How does an antibody hold a surface that mixes charge with grease? Our site, on a STAS/SEC14 domain-containing protein from Arthrobacter, sets arginines and a glutamate beside prolines and a phenylalanine. Covering the charges costs them their water, so they need polar partners, while the rings need a close fit. Every structure and outcome here is a computer prediction, with no experiment behind it.

Here is the target: MDGQPQVTDVEAFTAGMRGSILWVKWSSSATVSEDMAVALIERADQICPNLCPPMLVELNGMVSLARGALHYFATGLNIAALALVGPSAVDRTLSQYFRQVHEPPFPTRHFEDHDEARAWLTNHPHSA

And here is our starting Fv: VH: EVQLVESGAEVKKPGASVKVSCKASGYTFDDYNMHWVRQAPGQRLEWMGWIQPDEGGTKYSQKFQDRVTITRDTSASTAYMELSSLRSEDTAIYYCARYYSEATLSQPLRPSKALAYWGQGTLVTVSS VL: QSALTQPASVSGSPGQSITISCTGTSSDIGLYDYVSWFQQHPGKAPKLMLYDVSKRPSGVSSRFSGSKSGNTASLTISGLQAEDEADYYCSSYAINPPTVFGGGTKLTVL

Predicted starting complex, target first:
Amino acid sequence: MDGQPQVTDVEAFTAGMRGSILWVKWSSSATVSEDMAVALIERADQICPNLCPPMLVELNGMVSLARGALHYFATGLNIAALALVGPSAVDRTLSQYFRQVHEPPFPTRHFEDHDEARAWLTNHPHSA
Amino acid sequence: EVQLVESGAEVKKPGASVKVSCKASGYTFDDYNMHWVRQAPGQRLEWMGWIQPDEGGTKYSQKFQDRVTITRDTSASTAYMELSSLRSEDTAIYYCARYYSEATLSQPLRPSKALAYWGQGTLVTVSS
Amino acid sequence: QSALTQPASVSGSPGQSITISCTGTSSDIGLYDYVSWFQQHPGKAPKLMLYDVSKRPSGVSSRFSGSKSGNTASLTISGLQAEDEADYYCSSYAINPPTVFGGGTKLTVL
Repeated sequence: MDGQPQVTDVEAFTAGMRGSILWVKWSSSATVSEDMAVALIERADQICPNLCPPMLVELNGMVSLARGALHYFATGLNIAALALVGPSAVDRTLSQYFRQVHEPPFPTRHFEDHDEARAWLTNHPHSA
Repeated sequence: EVQLVESGAEVKKPGASVKVSCKASGYTFDDYNMHWVRQAPGQRLEWMGWIQPDEGGTKYSQKFQDRVTITRDTSASTAYMELSSLRSEDTAIYYCARYYSEATLSQPLRPSKALAYWGQGTLVTVSS
Repeated sequence: QSALTQPASVSGSPGQSITISCTGTSSDIGLYDYVSWFQQHPGKAPKLMLYDVSKRPSGVSSRFSGSKSGNTASLTISGLQAEDEADYYCSSYAINPPTVFGGGTKLTVL
């Protein structure tokens, strides 16, 4: 029997620093609402209150994304660059839509492989 | 040091086309949209469109969409704006511009949709 | 297309403070904090003086400050100097087009 405490509150995402990169993973099959977008932005500011890190996001088979959520990401994230990681053509199309419609002020690229994403992000100087 | 250097002044007749170039240096050209903005004599600044240099995607102002074409040559780090069917009211200075992205140790970068880096401007005069 | 409203001109004496207003709508200044101010001297490209309402780019004097309330943003220049004489433009993010500009304000330093 596993005696470890369990987190009973299912979060829509996890976020934390891995080296110099702010790493975010959405829960599988997440529906990303405007409230979830605001929550991620607030969490990022809590983790990096005076930094502007590159960010890696694992999309993890997201089911849907509220129209307004992308607007909040494009206007509220304090990051140097954004790598969106997901294996599908749908994931790439999401990245293209985000960039075309919402025009985030930071470099944004889609990757299938998080090692390629990490390598790309390390080429973006940011405040330490 | 982000620098945007535009092509020289042009004199054109009504009905002609003009193509202005903008050579970028001091940053990774593919990472940031290039905007085009014009200013007629005594008039406000007027947004014309942008290009995503990595994928070639564009967005145009509704006012100009039938006459403007924005392109780029990524190997030359150069964007182009072509305006066709010129009229006398197209006499203006044409600027390329890019969003602010500077980060410093004393002031965290906050991503912004603020056009911080400008070309020197290209005067296009349309006269018969 | 929407546009931001600025006074056509403002004047002040060296050492005084002046304020330039920029009025938009609930779809631009009232909704977003992407408000910028530009200084433009004759024959020169615009220079970014403030972004995100009140933040100064590196190298811009602390004499330049900004604020907003509701649909109106303000640029304040304290300790006026002769070199501040220029045209000043505000801009704000909007959805389409992504940038809307004010008509400009000519600042004269007497």

Numbering runs sequentially along each chain. Each round alters the template, our best design so far, and is compared with it.

## Round 1: heavy-chain 33 and 54

We begin with heavy-chain p.Asn33Arg and p.Asp54Pro. The asparagine, in CDR-H1, hydrogen-bonds to target Glu103; the aspartate, in CDR-H2, forms a salt bridge with target Arg99. What this pair does to predicted binding is weaken it severely, and no reliable pose emerges. Arginine may be too long here, and proline cannot replace the charge.

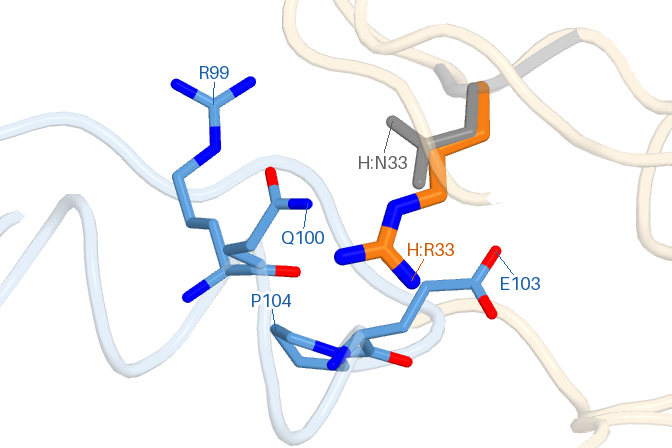
Heavy-chain p.Asn33Arg overlaid on the template pose near target Arg99 and Glu103, with the old side chain gray, the new orange and the target blue. In every panel, a dashed line is a polar contact in that particular model; the text goes by what most predictions agree on, which may be fewer bonds.

## Round 2: heavy-chain 104 and 111

Heavy-chain p.Thr104Gly and p.Pro111Gly both lie in CDR-H3. The threonine grazes target Ser127; the proline rests against target Ile79, Pro105 and Phe106. Under these changes, predicted affinity moves downward. The first glycine has no stable contact, and the second only brushes Pro105. Neighbors pick up some packing, but probably too little to offset a looser loop and the missing ring.

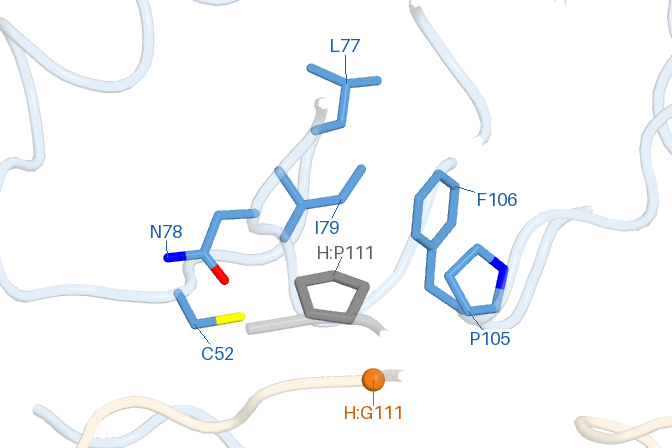
Heavy-chain p.Pro111Gly beside target Ile79, Pro105 and Phe106.

## Round 3: heavy-chain 31 and 35

Next come heavy-chain p.Asp31Asn and p.His35Lys, in CDR-H1. The aspartate touches target Pro107 and hydrogen-bonds to target His124; the histidine hydrogen-bonds to target Glu103. The computed binding outcome, against the template, is a large loss. Asparagine keeps Pro107 and trades His124 for target Arg109, while lysine forms a salt bridge with Glu103. That bridge may not repay the cost of burying lysine.

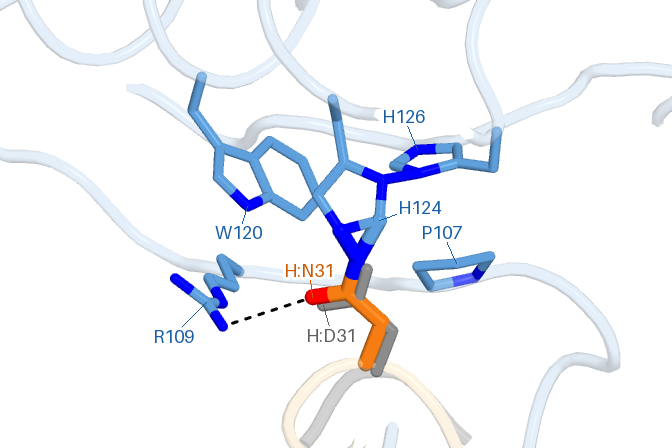
Heavy-chain p.Asp31Asn near target Pro107, Arg109 and His124.

## Round 4: heavy-chain 111, light-chain 34

Heavy-chain p.Pro111Leu replaces the ring against target Ile79, Pro105 and Phe106, and light-chain p.Tyr34Phe alters a CDR-L1 residue lying on target Thr75. When both are applied, contact with the target should weaken drastically. The complex has no trustworthy arrangement. Leucine is hydrophobic too, so its shape may be the trouble, though we cannot separate the changes here.

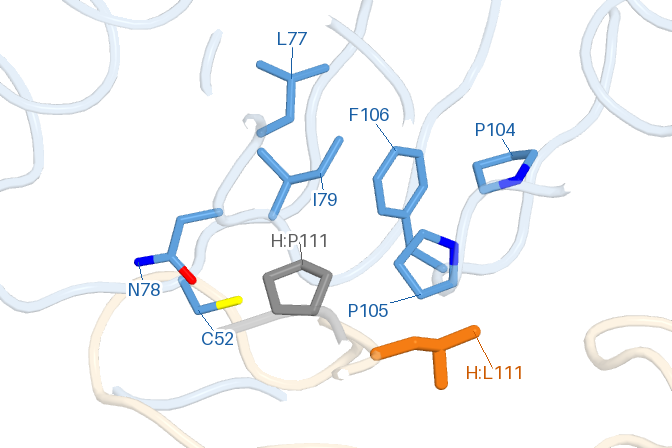
Heavy-chain p.Pro111Leu overlaid on the template pose near target Ile79, Pro105 and Phe106.

## Round 5: heavy-chain 32 and 112

Now take heavy-chain p.Tyr32Ser and p.Ser112Val. The tyrosine leans on target Pro107; the serine skims target Pro105. The pair is a major predicted loss for binding and leaves the pose uncertain. Aromatic faces pack well against proline, and serine offers no such face; branched valine might also distort CDR-H3.

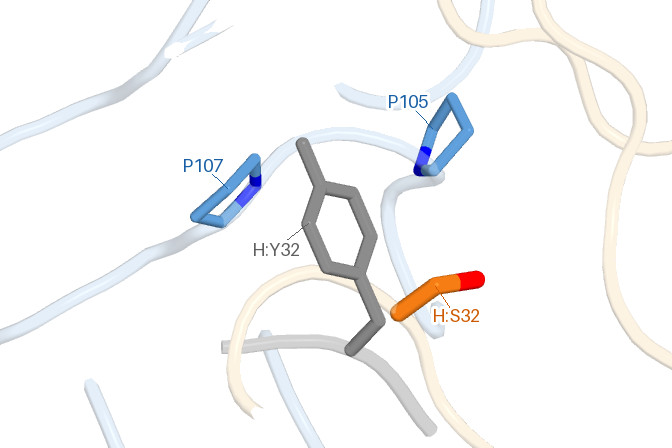
Heavy-chain p.Tyr32Ser with target Pro105 and Pro107.

## Round 6: heavy-chain 31 and 110

Heavy-chain p.Asp31Ile and p.Arg110Ser replace the residues touching target Pro107 and His124, and target Asn78, respectively. What they do to modelled binding is weaken it sharply, with no convincing pose. Isoleucine cannot hydrogen-bond to His124, and serine probably falls short of Asn78.

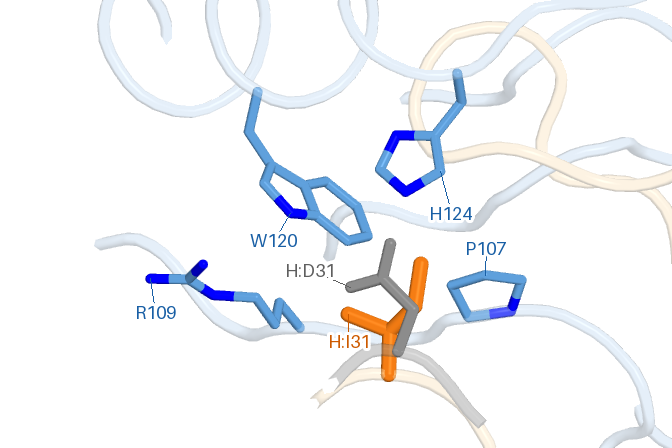
Heavy-chain p.Asp31Ile overlaid on the template pose near target Pro107, Arg109 and His124.

## Round 7: heavy-chain 99 and 103

Consider heavy-chain p.Tyr99Phe and p.Ala103Leu, in CDR-H3. The tyrosine packs against and hydrogen-bonds to target Glu103; the alanine grazes target Ser127. Under this pair, computed affinity moves upward, giving us a new template. Phenylalanine lies against both Glu103 and target Pro105, while leucine still only grazes Ser127. With other donors serving the glutamate, better ring packing may outweigh the lost hydroxyl.

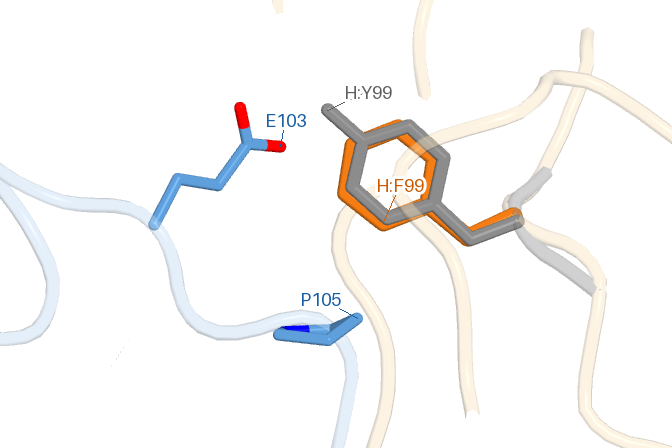
Heavy-chain p.Tyr99Phe beside target Glu103 and Pro105.

## Round 8: heavy-chain 103 and 113

We turn to heavy-chain p.Leu103Val and p.Lys113Tyr. The leucine brushes target Ser127; the lysine touches target Pro105 and hydrogen-bonds to the backbone of target His102. Relative to the template, the predicted binding outcome is a loss. Valine loses touch, yet tyrosine keeps the lysine's contacts and adds target Thr75 and Glu103. The contacts do not readily explain this result.

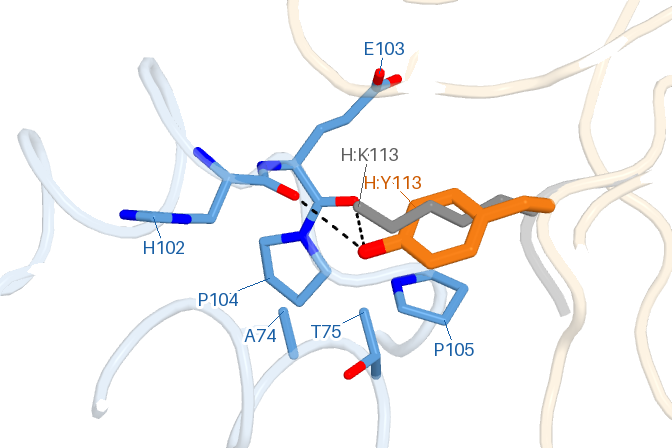
Heavy-chain p.Lys113Tyr among target Thr75, His102, Glu103 and Pro105.

## Round 9: heavy-chain 32 and 99

Heavy-chain p.Tyr32Phe removes a hydroxyl from the ring on target Pro107, and heavy-chain p.Phe99Tyr restores one to the ring on target Glu103 and Pro105. With both applied, modelled contact with the target should weaken. Heavy-chain Phe32 keeps its packing, but Tyr99 now only skims its partners, perhaps because the hydroxyl displaces the ring.

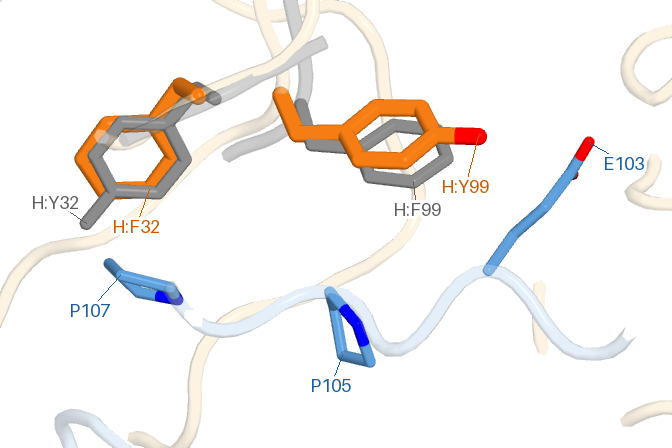
Heavy-chain p.Tyr32Phe and p.Phe99Tyr with target Glu103, Pro105 and Pro107.

## Round 10: heavy-chain 32, light-chain 34

Here heavy-chain p.Tyr32Phe joins light-chain p.Tyr34Phe, at rings touching target Pro107 and Thr75, respectively. The pair is predicted to be roughly binding-neutral, so the template stays. Both rings keep their partners, suggesting that neither hydroxyl matters much. That points toward heavy-chain p.Phe99Tyr in round 9, and heavy-chain p.Pro111Leu in round 4.

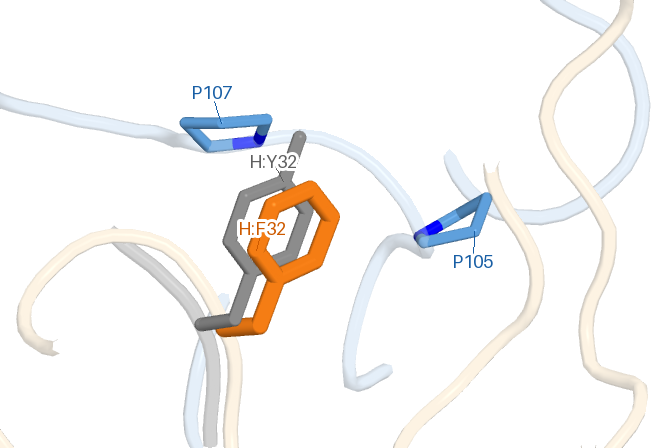
Heavy-chain p.Tyr32Phe near target Pro105 and Pro107.

## Round 11: heavy-chain 31 and 33

Next are heavy-chain p.Asp31Glu and p.Asn33Asp. In this template the aspartate touches target Pro107 and His124 and pairs with target Arg109; the asparagine hydrogen-bonds to target Glu103. What these changes do to expected binding is weaken it greatly, and no dependable pose remains. The new aspartate probably repels Glu103, and the longer glutamate may overshoot its partners.

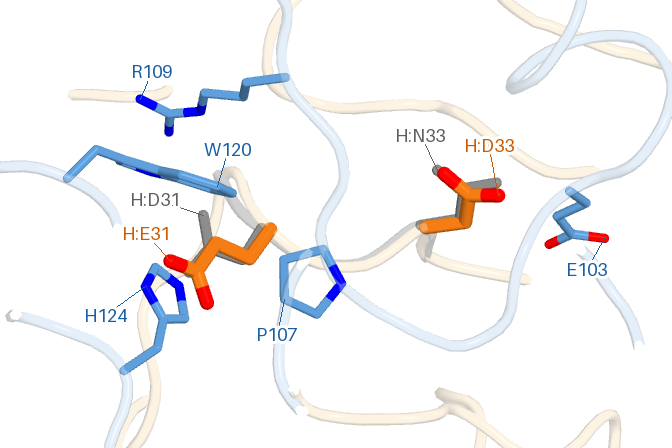
Heavy-chain p.Asp31Glu and p.Asn33Asp overlaid on the template pose near target Glu103, Arg109 and His124.

## Round 12: heavy-chain 109, light-chain 34

Heavy-chain p.Leu109Gln replaces a CDR-H3 residue grazing target Cys52 and Asn78, alongside light-chain p.Tyr34Phe at target Thr75. Under these changes, predicted affinity rises, and both enter the template. Phenylalanine keeps Thr75, glutamine makes no lasting contact, and heavy-chain Leu103 now packs against target Ala80. Perhaps a polar residue facing water lets the loop settle differently, though neither change is tested alone.

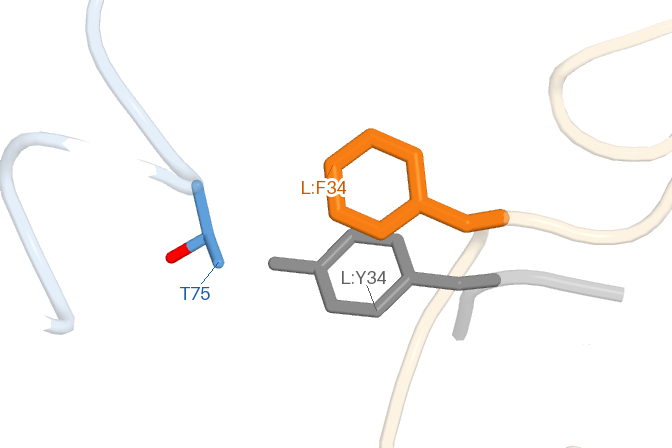
Light-chain p.Tyr34Phe beside target Thr75.

## Round 13: heavy-chain 108 and 111

Heavy-chain p.Pro108Leu and p.Pro111Leu replace CDR-H3 prolines, the first brushing target Asn50, the second resting on target Pro105 and Phe106. Compared with the template, the computed binding outcome is a steep loss, without a credible pose. Every replacement of heavy-chain Pro111 so far accompanies a predicted decline, suggesting that its compact, rigid ring matters.

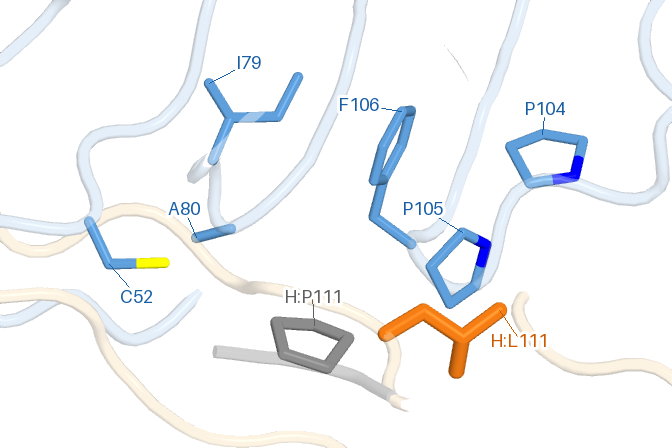
Heavy-chain p.Pro111Leu overlaid on the template pose near target Pro105 and Phe106.

## Round 14: heavy-chain 54 and 103

Now come heavy-chain p.Asp54Glu and p.Leu103Val. The aspartate pairs with target Arg99; the leucine by now nestles against target Cys52, Ala80 and His126. When these are applied, binding is expected to weaken. Glutamate reaches both Arg99 and target Arg109, but valine only skims His126. Lost hydrophobic packing may outweigh the added salt bridge.

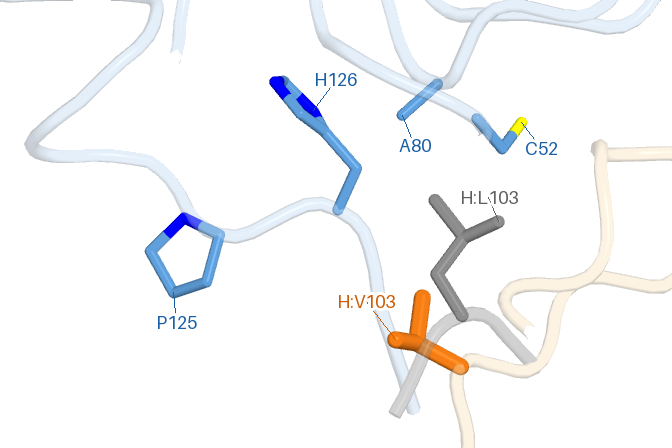
Heavy-chain p.Leu103Val near target Cys52, Ala80 and His126.

## Round 15: heavy-chain 112, light-chain 98

Heavy-chain p.Ser112Thr and light-chain p.Pro98Leu, in CDR-L3, alter residues that just reach target Pro105 and Glu103, respectively. The pair is about neutral for predicted binding, and we keep the template. Threonine still grazes Pro105, and leucine has no consistent partner. Such marginal contacts probably contribute little.

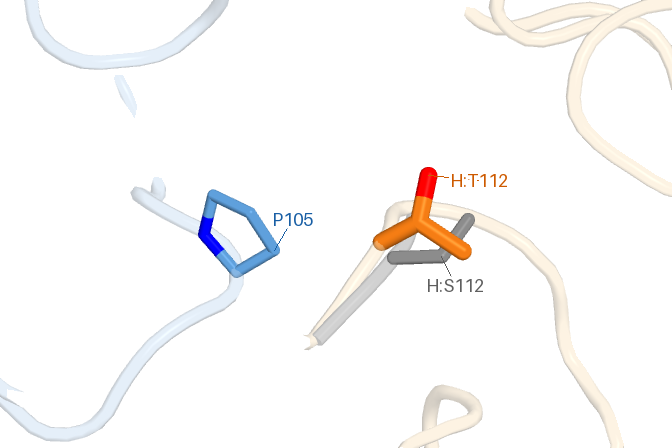
Heavy-chain p.Ser112Thr beside target Pro105.

## Round 16: heavy-chain 52 and 103

Take heavy-chain p.Gln52Asn and p.Leu103Ala. The CDR-H2 glutamine brushes target Arg99 and Gln100; the leucine packs against target Cys52, Ala80 and His126. What the pair does to modelled binding is weaken it. Asparagine gains a hydrogen bond to Arg99, but alanine loses contact. As with valine, the smaller side chain seems unable to reach this patch.

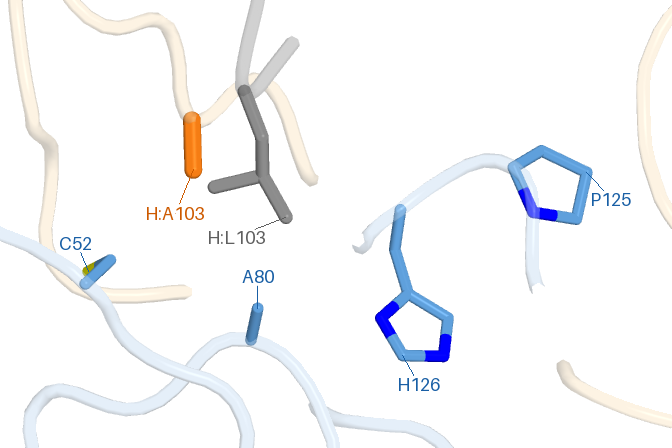
Heavy-chain p.Leu103Ala near target Cys52, Ala80 and His126.

## Round 17: heavy-chain 113, light-chain 93

Heavy-chain p.Lys113Pro replaces a residue that touches target Pro105 and hydrogen-bonds to the backbone of target His102 and Glu103. Light-chain p.Tyr93Lys replaces a CDR-L3 residue with no regular contact. Under this pair, predicted affinity climbs, and we carry both forward. Proline keeps the Pro105 packing, while the new lysine takes over the bond to His102. Heavy-chain Leu103 leaves target Ala80, but heavy-chain Asp54 reaches target Arg109, heavy-chain Lys59 bonds to the target Gln100 backbone, and light-chain Leu31 meets target His71. Plausibly, one change stiffens the loop while the other supplies the donor.

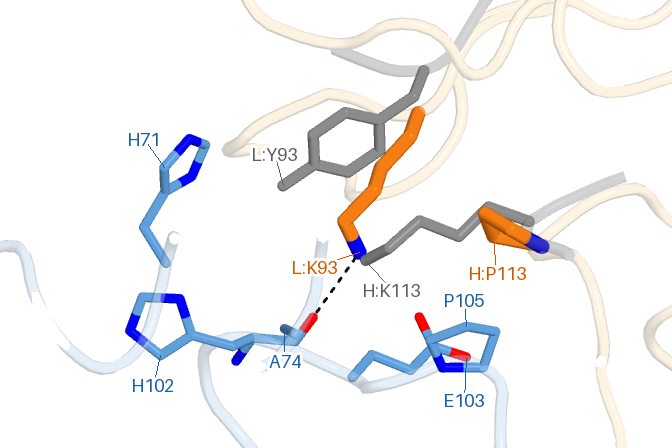
Heavy-chain p.Lys113Pro and light-chain p.Tyr93Lys near target His102, Glu103 and Pro105.

## What this target asks for

Our best design carries heavy-chain p.Tyr99Phe, p.Ala103Leu, p.Leu109Gln and p.Lys113Pro, with light-chain p.Tyr34Phe and p.Tyr93Lys. It has a confidently modelled interface and is predicted to bind far better than the start.

Here is its sequence: VH: EVQLVESGAEVKKPGASVKVSCKASGYTFDDYNMHWVRQAPGQRLEWMGWIQPDEGGTKYSQKFQDRVTITRDTSASTAYMELSSLRSEDTAIYYCARFYSELTLSQPQRPSPALAYWGQGTLVTVSS VL: QSALTQPASVSGSPGQSITISCTGTSSDIGLYDFVSWFQQHPGKAPKLMLYDVSKRPSGVSSRFSGSKSGNTASLTISGLQAEDEADYYCSSKAINPPTVFGGGTKLTVL

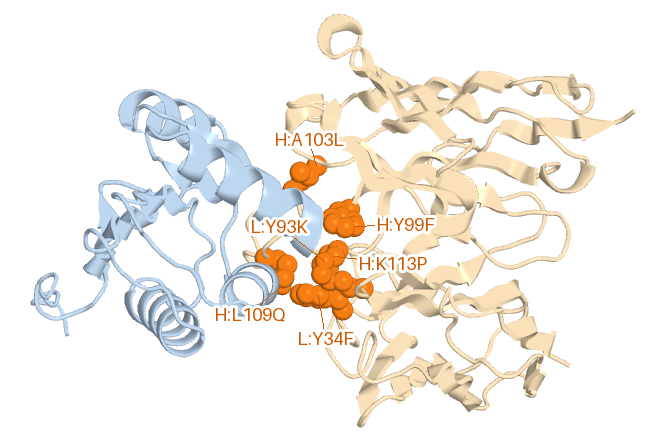
The whole complex, with the target pale blue, the binder pale orange and the changed side chains as orange spheres.

The predictions favor surrounding target Glu103 with neutral donors: heavy-chain Asn33, His35 and Trp50. Target Arg99 and Arg109 suit the acids at heavy-chain 31, 54 and 55, and the backbone of target Gln100 and His102 suits lysines at heavy-chain 59 and light-chain 93.

They also favor rings along target Pro105, Phe106 and Pro107: an aromatic at heavy-chain 32, phenylalanine at 99, and prolines at 111 and 113. Light-chain aromatics at 32 and 34 cover target His71 and Thr75. Leucine fares better than smaller residues at heavy-chain 103, although its packing varies between designs, and heavy-chain 109 can be polar.

Remembering that the changes come in pairs, the predictions advise against putting charge at heavy-chain 33 or 35, replacing heavy-chain Asp31 or Pro111, or stripping the ring from heavy-chain 32. And an added salt bridge or hydrogen bond is no guarantee of better predicted binding.